Student: The target is copper resistance protein CopC from Rhodospirillales: MPKIARRAVMASPFLLAVPGTARAHAILRRSEPAAGATVPPGPLRIHILFNSRIDHERSQILIAPARRGGGGTADEVRVELEAGLPATEMAGTTQPLAPGNWRFRWQVLALDGHITRGDVLFTVAA

The starting design is a 63-residue minibinder: QLTEAERNMIELLEDAFEVAEEMRAAGRNPATDPQARTIARNLRSYPEGGDEMADRFERRYLQ

How does it sit?

Tutor: All structures and binding effects here are predictions, not experimental findings. On the binder's first helix, N8, L12, D15 and V19 line the target patch around H25 and I27, while E22 pairs with target R29. On the second, Q35 meets target R29, I39 rests on target I27, and R41 and N42 engage target D119.

Student: Binder Q35 lies against target R29 and hydrogen-bonds to its backbone. Is the Q35D variant expected to keep, gain or lose binding?

Tutor: Likely to gain a great deal, so it is carried forward. D35 nestles against target L28, R29 and R30 and bonds to the backbone of S31. Binder V19, P34 and T38 also gain contacts. A short acid plausibly suits this arginine-rich stretch.

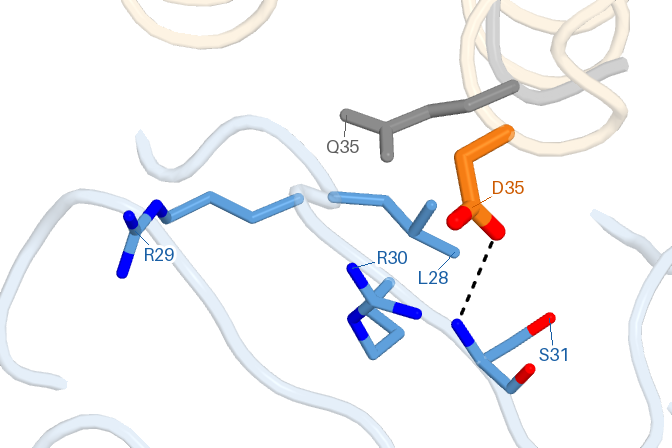
Q35D beside target L28, R29, R30 and S31, with the old side chain gray, the new one orange and target residues blue. The close-ups each come from a single predicted structure, whose polar contacts are dashed; the description keeps to bonds found in a majority of the models.

Student: E22 forms salt bridges with target R23 and R29, and P34 touches target A34 and A35. Say whether E22W+P34W raises binding.

Tutor: It doesn't; predicted binding falls sharply. Neither tryptophan finds a lasting contact, the binder shifts, and D35 loses its backbone bond. Lost charge pairing or added bulk could be responsible.

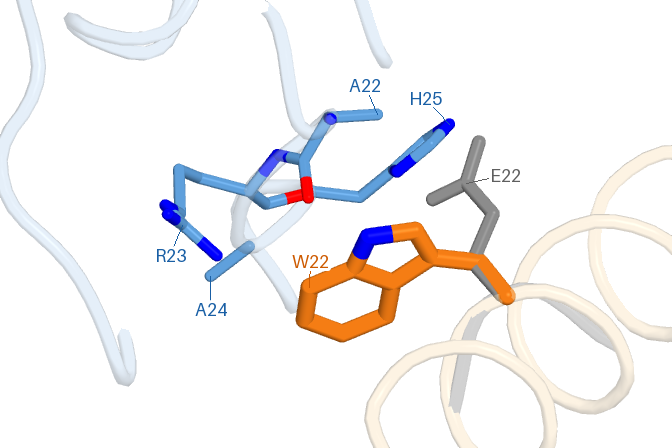
E22W near target A22, R23, A24 and H25, with the old binder overlaid on the new pose.

Student: D15 hydrogen-bonds to target H25 and touches I27, while binder R28 sits near the like-charged target R30. If I introduce D15F+R28G, does binding go down?

Tutor: Yes, it is predicted to drop steeply, with no reliable placement of the binder. Phenylalanine cannot make the aspartate's hydrogen bonds, though glycine may also loosen the loop.

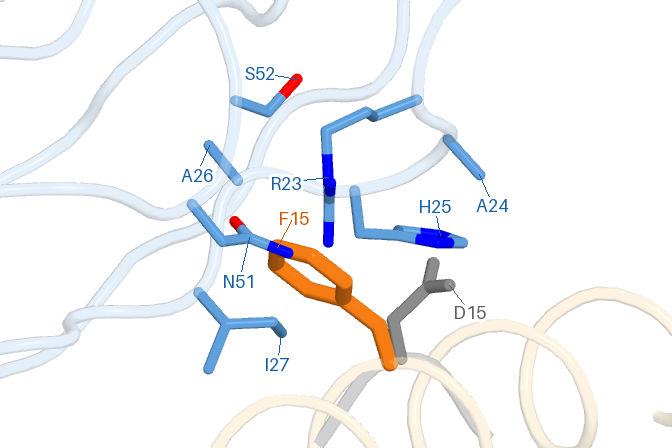
D15F overlaid on the earlier pose, near target R23 to I27, N51 and S52.

Student: How would you describe the impact of D15Y alone, replacing that same partner of target H25?

Tutor: Strongly negative, most likely. The binding arrangement is again uncertain. With binder R28 unchanged, this suggests that an aromatic ring fits poorly at this polar site.

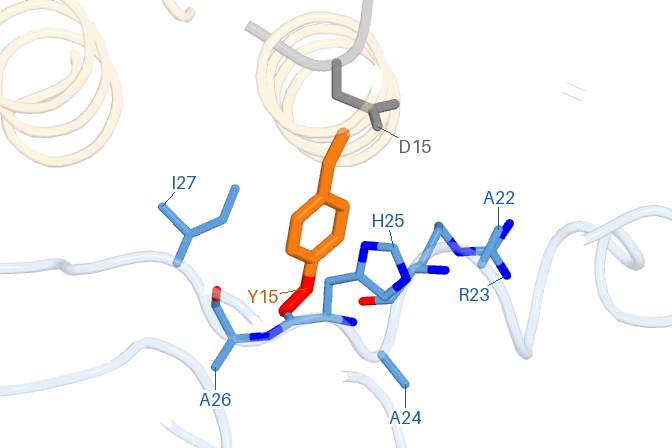
D15Y beside target A22 to I27.

Student: P34 touches target A34 and A35; binder R41 pairs with target D119, rests on L121 and lies near R103. Would P34V+R41K compromise the binder's hold?

Tutor: Yes, the modelled hold weakens. The pose shifts, V34 keeps only target A35, and K41 keeps only the salt bridge. Reduced packing may explain it, but neither edit can be singled out.

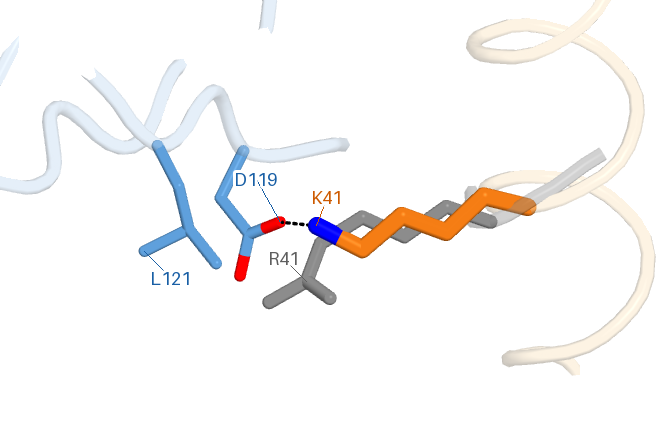
R41K beside target D119 and L121.

Student: E11 grazes target H25 and H114, and D35 engages target L28 to S31. True or false: against the best design so far, E11Y+D35S changes binding very little.

Tutor: False; predicted binding deteriorates badly. Y11 reaches target L15 and R23, but S35 makes just a backbone bond to target R29, and binder E18 and P34 lose contacts. Giving up the aspartate is a plausible cause, though tyrosine may contribute.

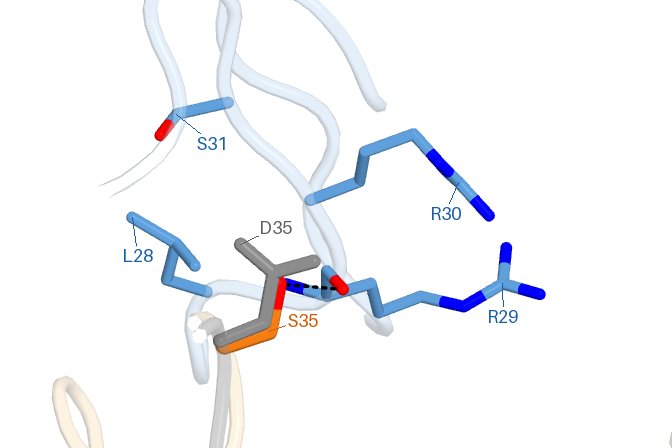
D35S near target L28 to S31, with the old binder overlaid on the new pose.

Student: E18 forms a salt bridge with target R23. Should E18R keep, gain or lose binding?

Tutor: It is expected to keep it, and the edit is not adopted. R18 has no stable partner, so the bridge seems dispensable.

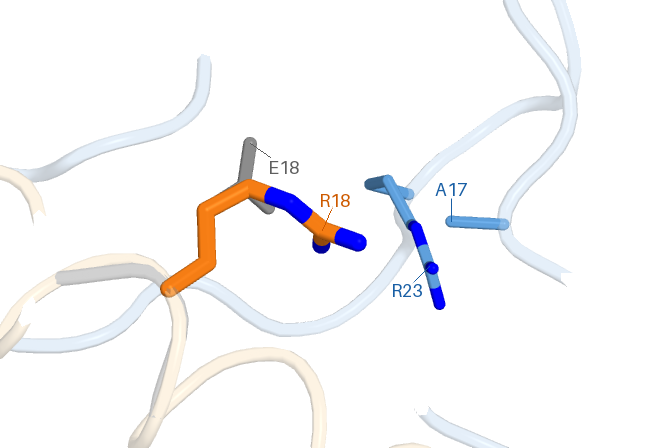
E18R near target A17 and R23, with the old binder overlaid on the new pose.

Student: L12 rests on target H25, while N42 touches target G118 and bonds to the backbone of D119. Say whether L12M+N42Q raises binding.

Tutor: It does in the prediction, and both edits join Q35D. M12 touches target H25 and I27, and binder A16 now meets I27 too. Q42 bonds to the backbone of target A26 and L28 and lies against I27 and W106. Longer reach probably helps, though the two contributions cannot be separated.

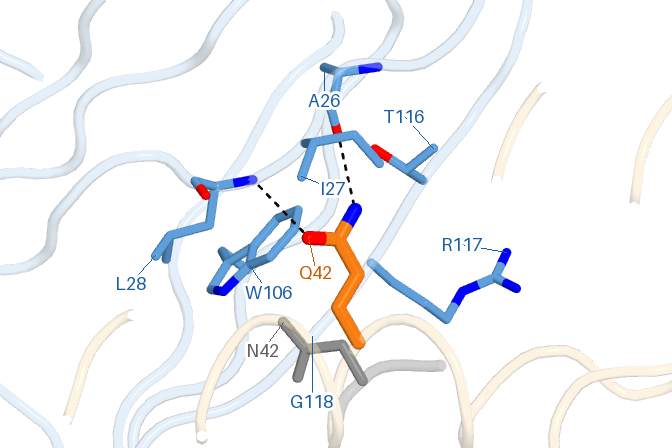
N42Q among target A26, I27, L28, W106 and T116 to G118.

Student: So if I introduce D35M+Q42H, replacing the residues that bond to the target backbone at S31, A26 and L28, does binding go down?

Tutor: Yes, computed binding plunges, and no dependable pose emerges. Methionine lacks the aspartate's polar tip and histidine has a different shape from glutamine, so either could disrupt those bonds.

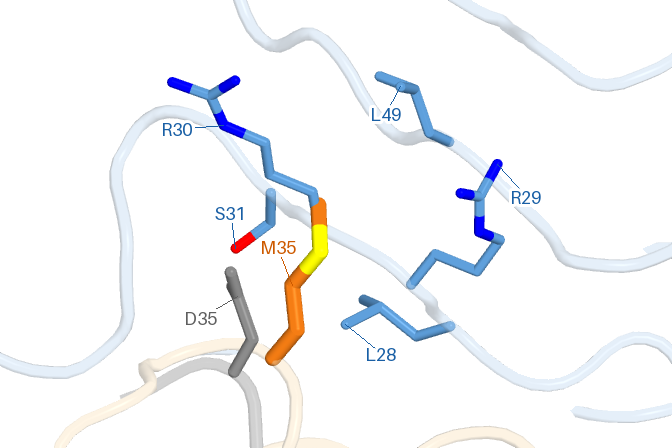
D35M overlaid on the earlier pose, near target L28 to S31 and L49.

Student: Binder A16 sits against target I27, and Y46 only brushes target I115. What impact would A16T+Y46L have?

Tutor: Negative, by prediction. T16 still touches I27, while L46 has no lasting contact. Binder N8 loses its bond to target H114, and Q42 loses target I27 and L28. The branched threonine may nudge the helices out of place, but it is not tested alone.

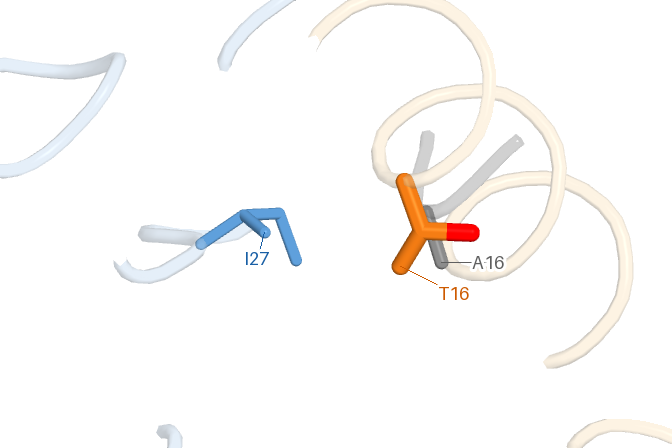
A16T beside target I27.

Student: N8 hydrogen-bonds to target H25 and H114, and R28 skims target R29. Would N8E+R28A compromise the hold?

Tutor: Yes, it is expected to loosen. E8 merely touches H114, A28 has no steady partner, and binder M12 and D35 each lose some packing. The missing amide hydrogen bonds may be the reason.

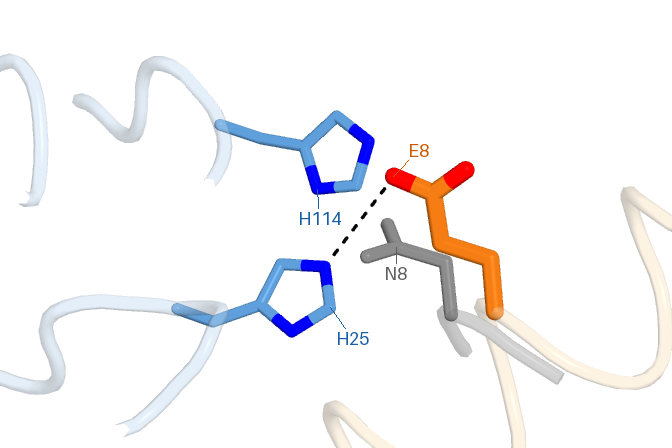
N8E beside target H25 and H114.

Student: E18 still pairs with target R23. True or false: on the present best design, E18R changes binding very little.

Tutor: True, as modelled. R18 again finds no regular contact, supporting the idea that this bridge adds little. E18 stays.

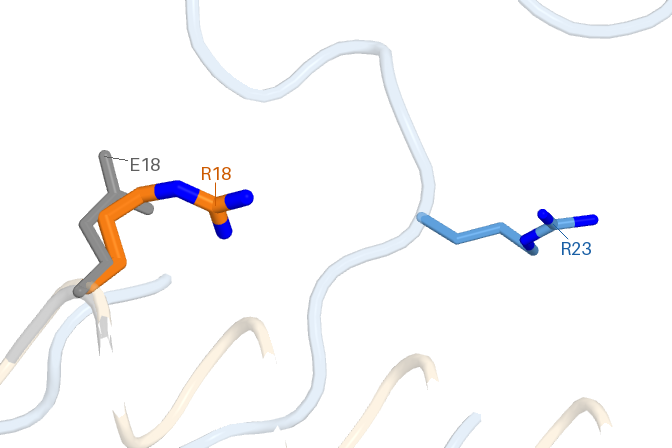
E18R beside target R23.

Student: E11 lightly touches target H25, and Q42 engages target A26, I27, L28 and W106. Is E11N+Q42Y expected to keep, gain or lose binding?

Tutor: Expected to lose heavily, with no trustworthy pose. Since E11 is peripheral, I suspect that tyrosine cannot fit where glutamine bonds to the backbone.

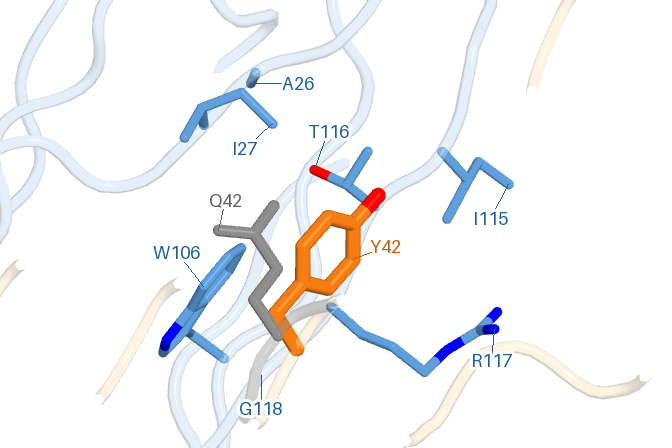
Q42Y overlaid on the earlier pose, near target A26, I27, W106 and I115 to G118.

Student: M12 lies across target H25 and I27. Say whether M12W raises binding.

Tutor: It doesn't; it lowers predicted binding. W12 keeps both contacts, hydrogen-bonds to H25 and reaches target T116, so the contacts do not explain the loss.

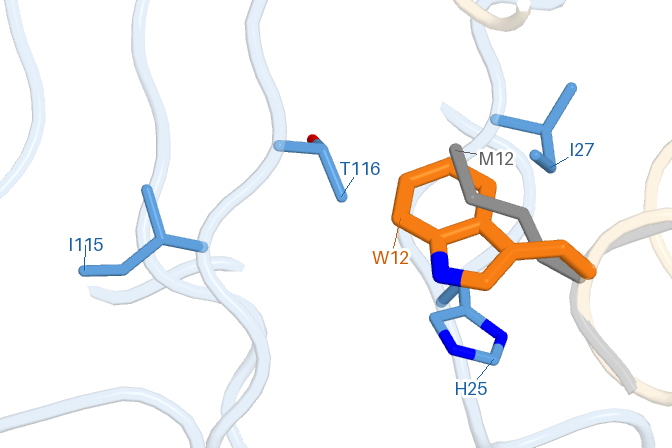
M12W near target H25, I27, I115 and T116, with the old binder overlaid on the new pose.

Student: Binder A16 touches target I27. If I introduce A16L, does binding go down?

Tutor: Yes, the predicted drop is large, and the binder has no convincing placement. Together with the threonine variant, this suggests there is room only for a small side chain.

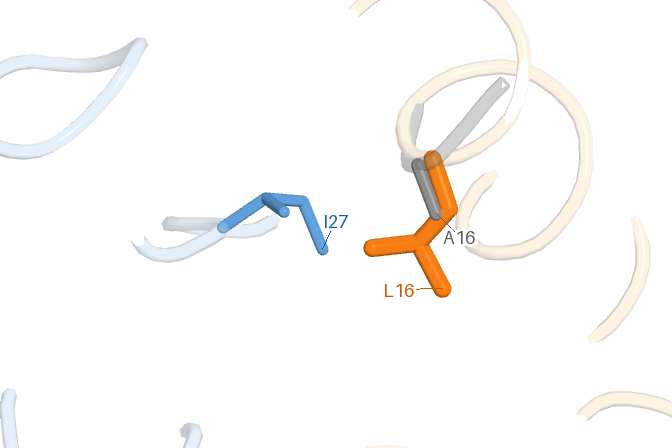
A16L overlaid on the earlier pose, beside target I27.

Student: D15 now pairs with target R23 and touches I27, while R41 pairs with target D119. How would you describe the impact of D15E+R41K?

Tutor: Positive, the predictions say, and both edits are kept. E15 lies against target R23 and H25, bonding to the backbone of A24 and H25 and the side chains of H25 and N51. K41 retains its bridge. Binder I39 gains target L28, while A16 leaves target I27. Glutamate's extra reach is the likelier cause, although no variant isolates it.

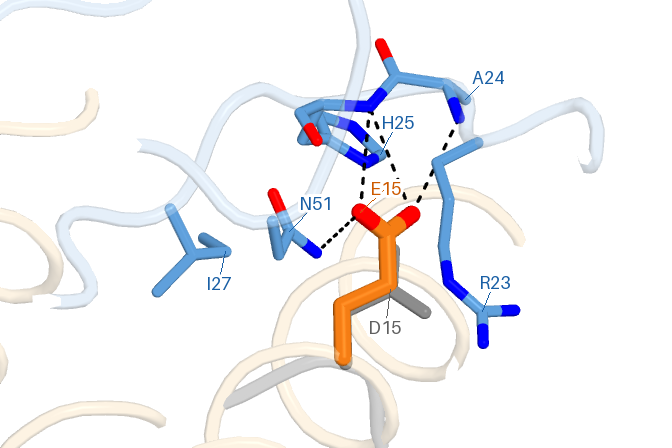
D15E near target R23, A24, H25, I27 and N51, with the old binder overlaid on the new pose.

Student: Binder L2 has no consistent contact, and Q42 bonds to the backbone of target A26 and L28 while touching I27. Would L2F+Q42A compromise the hold?

Tutor: Yes, severely in the prediction, leaving no reliable pose. Alanine cannot make glutamine's side-chain bonds, which probably matters more than the edit outside the interface.

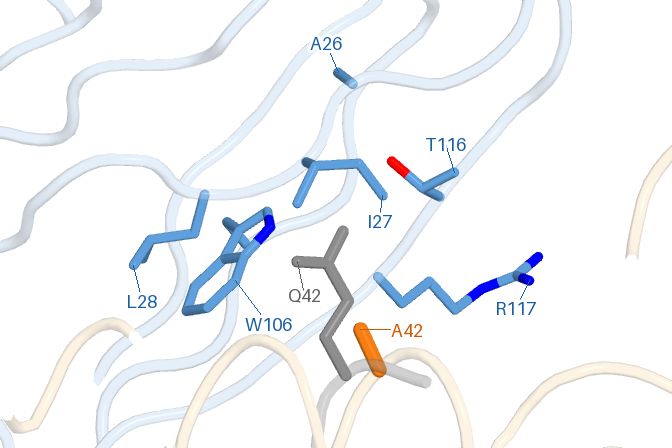
Q42A overlaid on the earlier pose, near target A26, I27, L28, W106, T116 and R117.

Student: Which design is best overall?

Tutor: The one carrying L12M+D15E+Q35D+R41K+N42Q, predicted to bind far better than the start: QLTEAERNMIEMLEEAFEVAEEMRAAGRNPATDPDARTIAKQLRSYPEGGDEMADRFERRYLQ

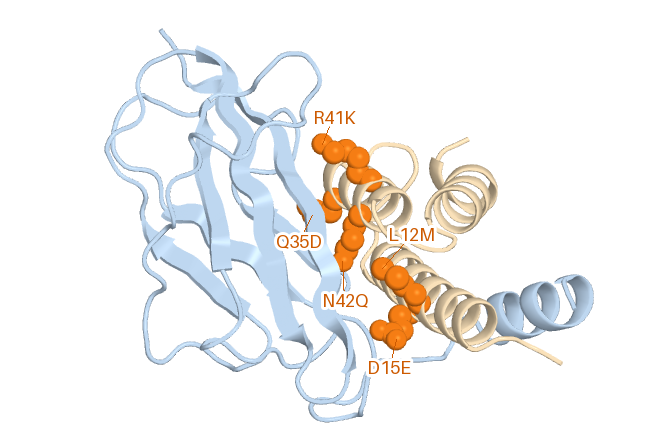
The final complex, with the target pale blue, the binder pale orange and side chains that differ from the start as orange spheres.

Student: What does this target want from a binder?

Tutor: The predictions favor polar side chains of suitable length to reach the target backbone between A24 and S31. The clearest case is aspartate at binder position 35; glutamate at 15 and glutamine at 42 have support from paired edits. Around them, binder M12, V19 and I39 cover target I27 with nonpolar side chains, N8 offers an amide to target H25, and E22 and K41 pair with target R29 and D119 respectively.

They also favor keeping binder position 16 small and proline at 34, while the charge at 18 matters little. They argue against rings at 15 or 42, tryptophan at 12, and trimming 35 or 42 to a smaller side chain.